Q: The target is a BTB domain-containing protein from Cucujiformia.

Target sequence: MSGCDFPSVVELNIGGVLYTTSLKTLTSHPDSQLHAIFTGREPITQDAKGRYFLDRDGVLFRYVLDFLRDGTVVLPECFRERERLRREAEKYLLPGLVEAISSESRSRGPGSITVGVKNQIKN

Starting minibinder: SEEAEERGADGEFSEAYRKSNARVHDALMEKLIEILKNNPGASEKELRKLAAKEFRRYFRENPGVSKSIRAFHLRNIDIMLYHAAAQ

Backbone model:
Amino acid sequence: MSGCDFPSVVELNIGGVLYTTSLKTLTSHPDSQLHAIFTGREPITQDAKGRYFLDRDGVLFRYVLDFLRDGTVVLPECFRERERLRREAEKYLLPGLVEAISSESRSRGPGSITVGVKNQIKN
Amino acid sequence: SEEAEERGADGEFSEAYRKSNARVHDALMEKLIEILKNNPGASEKELRKLAAKEFRRYFRENPGVSKSIRAFHLRNIDIMLYHAAAQ
């Protein structure tokens, strides 16, 4: 296929943070908002340089791209923006990423520090 | 009036425009799927010609579709055929 409007290597401007990725990556999840955009179903604005612009948190978008590329996400040990990343995942219609964020939280241990102490003491 | 407002006062795409674009996209994808089904072995050039003919017919039958939506979809026949073939 030739002559399409979306190039195979796509330049993005997400809230001022610039990304370059493949069209294949952006359309990898058929029910996602990014698939809808980059197949033409949902319109998108271009910035003055012709980059595809989304008015979203660009710093957190790196984790969205990691998920699209790898099917999972690895968050830093002291990551403090899980709720904000979950919101981005919901906005992009990526329930797999929402689930991956929750699983990463569970694998780091429960948020209830007292569970272990109470369980060990009680009869 | 025949065209949906493309953008509202805030510069964002209007709901009417977004819904029109999505409806057109879905209808045109259905036509591309049928073209592929009915023309096994057709060349890329032949498929592009058939798709363009069907898109123009659709726009004649749906005169309320904005010029920008028409132009966008006619310009993107190749990528739309690619995605239809992946169905």

A: All structures and outcomes here are computed predictions, not measurements, and real binding may differ.

Q: Which direction does predicted binding move with F13->L in the binder?

A: Sharply downward, so the starting design remains the reference, the best so far. F13 sits in a loop against target P43 and I44, and with leucine the binder cannot be placed reliably. Aromatic rings stack well on proline, which may be what leucine lacks.

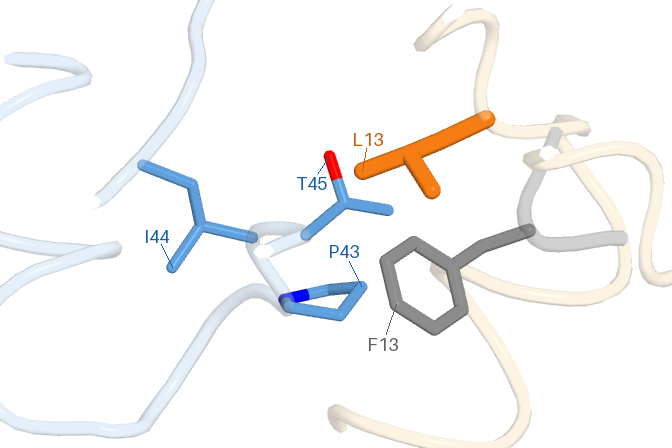
F13->L, with the old side chain gray, the new one orange, and target P43, I44 and T45 blue. The close-ups each come from a single predicted structure, whose polar contacts are dashed; the text counts only contacts that most of the models share.

Q: Is the F13->V design expected to bind worse?

A: Yes, far worse, and the reference stays. Again no dependable binding mode emerges. Valine is smaller still and probably cannot cover target P43 and I44.

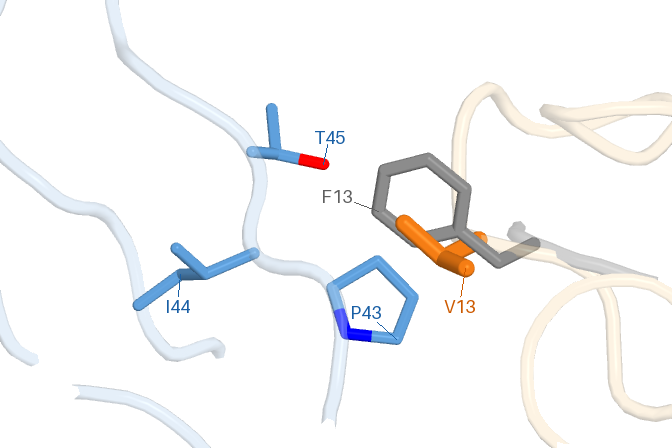
F13->V overlaid on the reference pose, beside target P43, I44 and T45.

Q: Does D78->W improve predicted affinity?

A: No, it drops steeply. D78, in binder helix 3, only grazes target M1, yet tryptophan leaves the docking uncertain. Its bulk may not fit there.

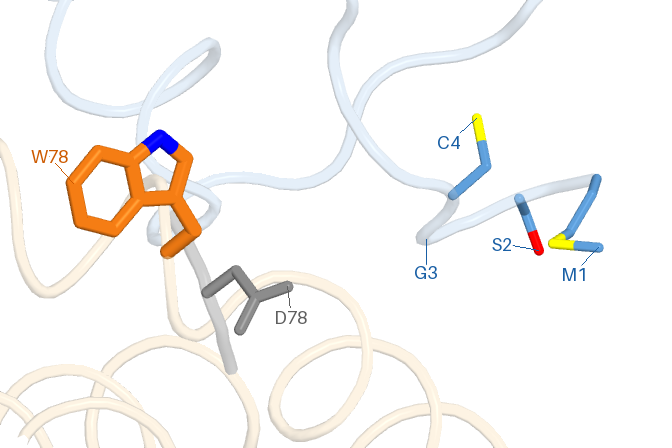
D78->W near target M1, S2, G3 and C4.

Q: Which way does modelled binding go with E44->K?

A: Upward, making this the reference. E44, in helix 2, has no stable target contact, whereas lysine hydrogen-bonds to the backbone of target D5 and lies against D5 and F6. A positive side chain plausibly suits that acidic neighbor better. The binder shifts: its L47 meets target F6, its F72 leaves F6, and its N21 and F72 reach target P43.

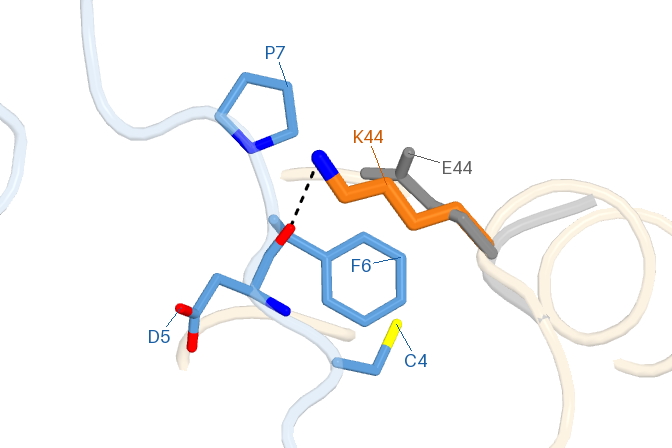
E44->K beside target D5 and F6, with the old binder overlaid on the new pose.

Q: Is Y17->M with L81->M predicted to bind worse?

A: Yes, much worse, with no trustworthy placement. In the reference, Y17 in helix 1 rests on target P43, and L81 in helix 3 on target F6. Flexible methionines may fit these rings less snugly, but either swap could be responsible.

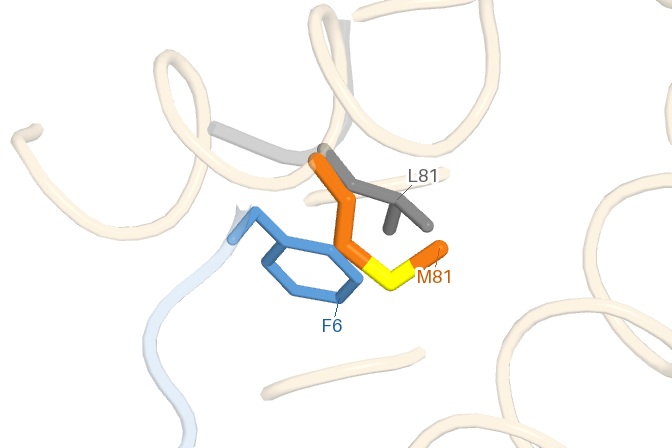
L81->M overlaid on the reference pose, beside target F6.

Q: Do R18->S, F72->Y and R75->N raise computed affinity?

A: No, it falls heavily, and the complex becomes uncertain. R18 in helix 1 forms a salt bridge with target E42. In helix 3, F72 touches target G40, P43 and I44, and R75 hydrogen-bonds to target Q46. Shortening both arginines probably costs those polar links, though no swap is isolated.

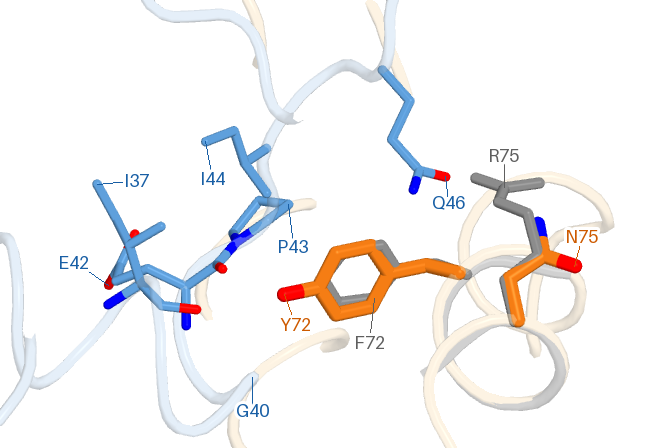
F72->Y and R75->N overlaid on the reference pose, near target G40, P43, I44 and Q46.

Q: Where does N21->H take predicted binding?

A: Far downward. N21, in helix 1, hydrogen-bonds to the backbone of target G40 and R41. Histidine keeps only the G40 bond while lying along R41, E42 and P43. The binder shifts, losing its K44 bond to target D5 and its L47 contact with target F6, which may explain the drop.

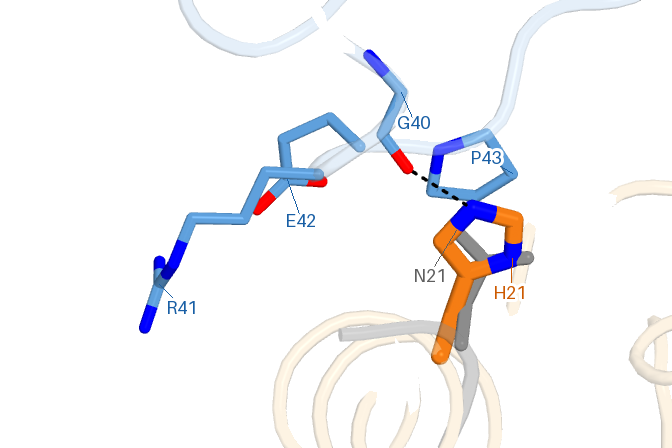
N21->H beside target G40, R41, E42 and P43.

Q: Should we expect H73->F to bind worse?

A: Yes, far worse. H73, in helix 3, merely brushes target G40, and with phenylalanine the binder finds no convincing position. So faint a contact doesn't explain the loss.

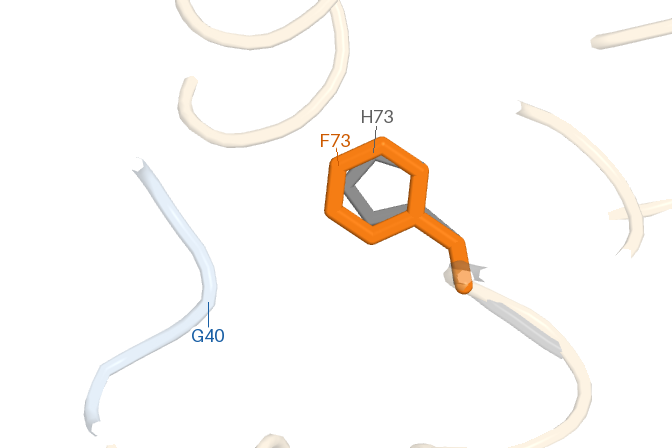
H73->F overlaid on the reference pose, near target G40.

Q: Does combining N21->H, L32->A and K44->E improve modelled affinity?

A: No, it drops, so the E44->K design remains the reference. The binder shifts, and its H21 bonds to the backbone of target R41. Position 32 in helix 1 has no lasting target contact either way. Restoring E44 gives up target D5 and F6, a likely contributor.

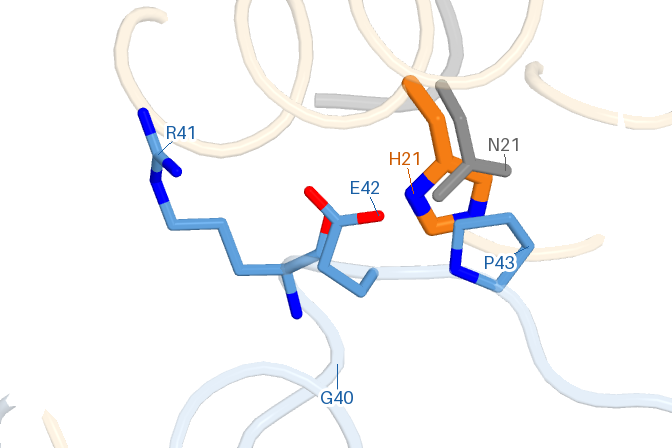
N21->H in this design, with target G40 through P43.

Q: Which direction does computed binding move with N21->H plus H73->F?

A: Upward, and both swaps enter the reference. Binder H21 bonds to the backbone of target G40 and lies along R41, E42 and P43, while F73 only skims G40. Binder R75 gains packing against target Q46, and F72 leaves target P43. Each swap alone is strongly unfavorable, so they appear to depend on each other, though the contacts don't show how.

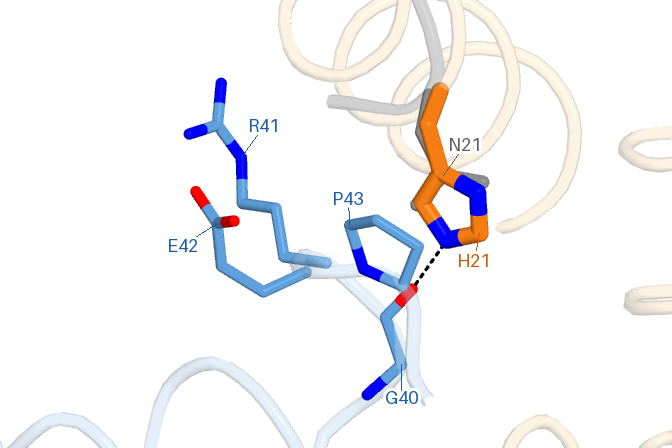
N21->H against target G40, R41, E42 and P43.

Q: Is a design with E3->Q, K44->R and L47->F predicted to bind worse?

A: No, better, and it becomes the reference. In helix 2, R44 keeps the backbone bond to target D5 and the F6 contact, and adds P7. F47 covers target C4 as well as F6. Loop position 3 stays out of steady contact, and binder I79 loses target T39. Broader packing around F6 may account for the gain, but no single swap can be credited.

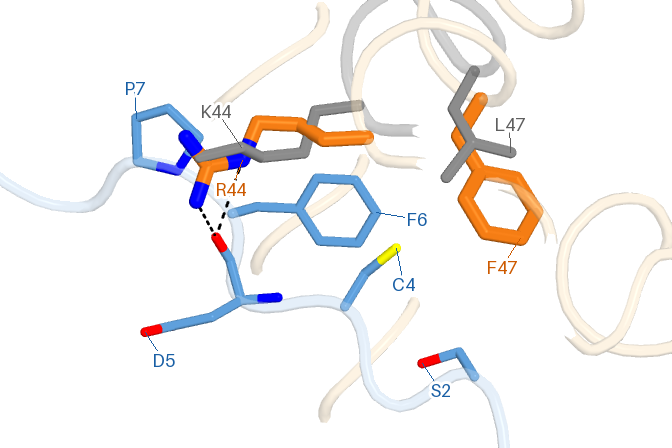
K44->R and L47->F beside target C4, D5, F6 and P7.

Q: Do Y17->N, S43->H and F72->N improve expected affinity?

A: No, it drops greatly, with no reliable docking. Binder Y17 and F72 cover target P43 and G40 respectively, while loop residue S43 hardly reaches target C4. Trading two rings for small polar groups probably removes useful packing.

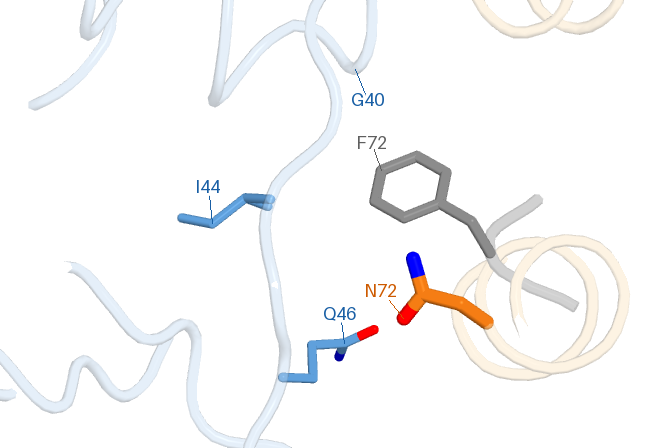
F72->N overlaid on the reference pose, near target G40, I44 and Q46.

Q: Which way does predicted binding go with I79->Q and L81->M?

A: Steeply downward. In helix 3, I79 nestles against target L23 and Y52, but glutamine meets F6 instead, and M81 loses leucine's hold on F6. The binder shifts, breaking its R44 bond to target D5. The original hydrophobic pair may keep this helix seated.

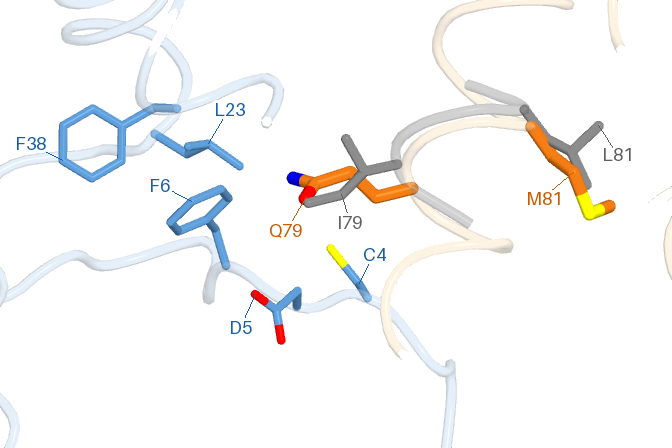
I79->Q and L81->M near target F6 and L23, with the old binder overlaid on the new pose.

Q: Are D26->F, F47->M and R48->Y expected to weaken binding?

A: Yes, greatly, leaving the placement unresolved. Phenylalanine cannot replace the salt bridge from D26 in helix 1 to target R41, and methionine removes the ring against target C4 and F6. R48 in helix 2 only grazes target P7. Each swap's share is unknown.

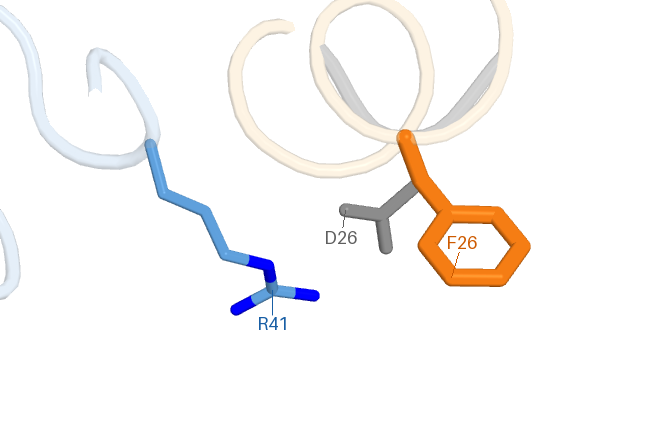
D26->F overlaid on the reference pose, beside target R41.

Q: Does N76->L with L81->I improve computed affinity?

A: No, it falls sharply. N76, in helix 3, hydrogen-bonds to target Q46 and Y52. Leucine still touches Y52 but cannot make those bonds. I81 loses target F6, as does binder L36 in the shifted complex. Both polar bonding and side-chain shape may matter.

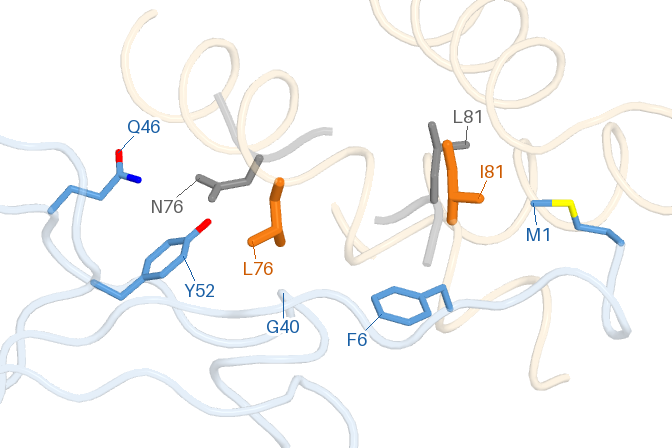
N76->L and L81->I with target F6, Q46 and Y52.

Q: Where does modelled binding go with F13->Y, H21->F and Y82->D?

A: Far downward, with the binder docked differently. Its positions 13 and 21 leave the target's P43 loop for a patch around P95. In helix 3, D82 loses tyrosine's contacts with target S8 and L23. Losing that packing and histidine's hydrogen bond may undermine the original site.

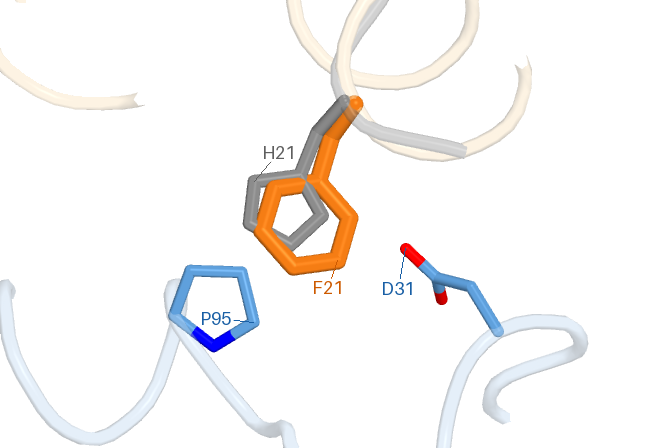
H21->F near target D31 and P95, with the old binder overlaid on the new pose.

Q: Is F72->N with Y82->F predicted to bind worse?

A: Yes, worse, so the reference stands. Binder F82 keeps target S8 and L23 and adds F6, but N72 loses target G40, and binder H21 moves its backbone bond from target G40 to R41. The changes around G40 may outweigh the added contact.

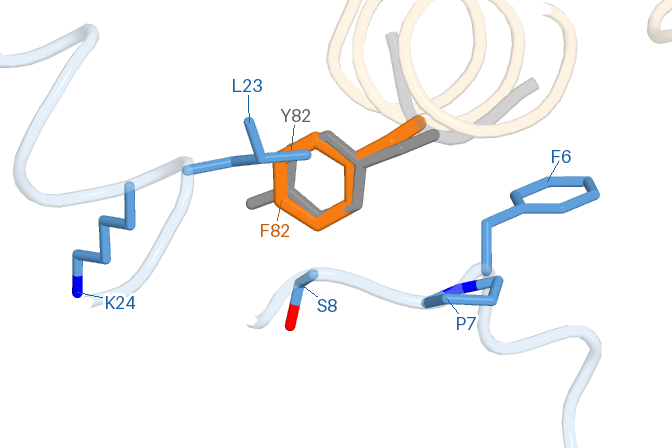
Y82->F beside target F6, S8 and L23.

Q: Which design comes out best overall?

A: The one carrying E3->Q, N21->H, E44->R, L47->F and H73->F. It is predicted to bind far better than the start, with a confidently modelled interface.

Its sequence: SEQAEERGADGEFSEAYRKSHARVHDALMEKLIEILKNNPGASRKEFRKLAAKEFRRYFRENPGVSKSIRAFFLRNIDIMLYHAAAQ

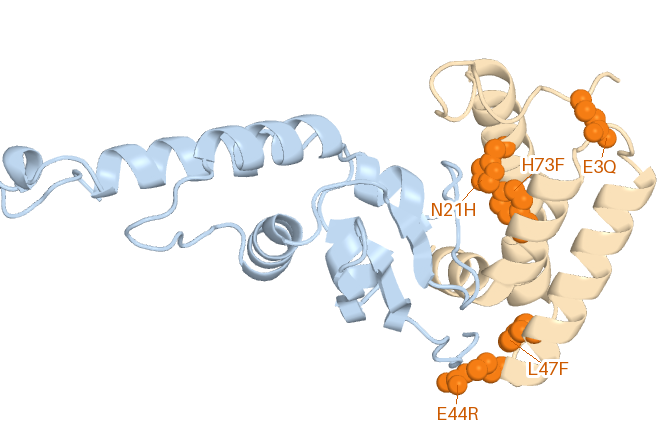
The final complex, with the target pale blue, the binder pale orange, and side chains that differ from the start as orange spheres.

Q: What does this target want from a binder?

A: The predictions favor holding two regions together. Along target T39 to I44, they favor binder rings at F13, Y17 and F72, salt bridges from R18 and D26, and a hydrogen-bonding side chain at 21, with histidine helping only alongside F73. Around target C4 to P7, they favor a long positive side chain at binder position 44 and hydrophobic packing from F47 and L81. Helix 3 also supplies polar N76 for target Q46 and Y52, and I79 and Y82 for target L23.

They disfavor smaller aliphatic residues at binder position 13, tryptophan at 78, glutamate at 44, and combinations that strip away rings or polar links. Preferences drawn from grouped swaps are less certain, and a swap disfavored alone can still help with a partner.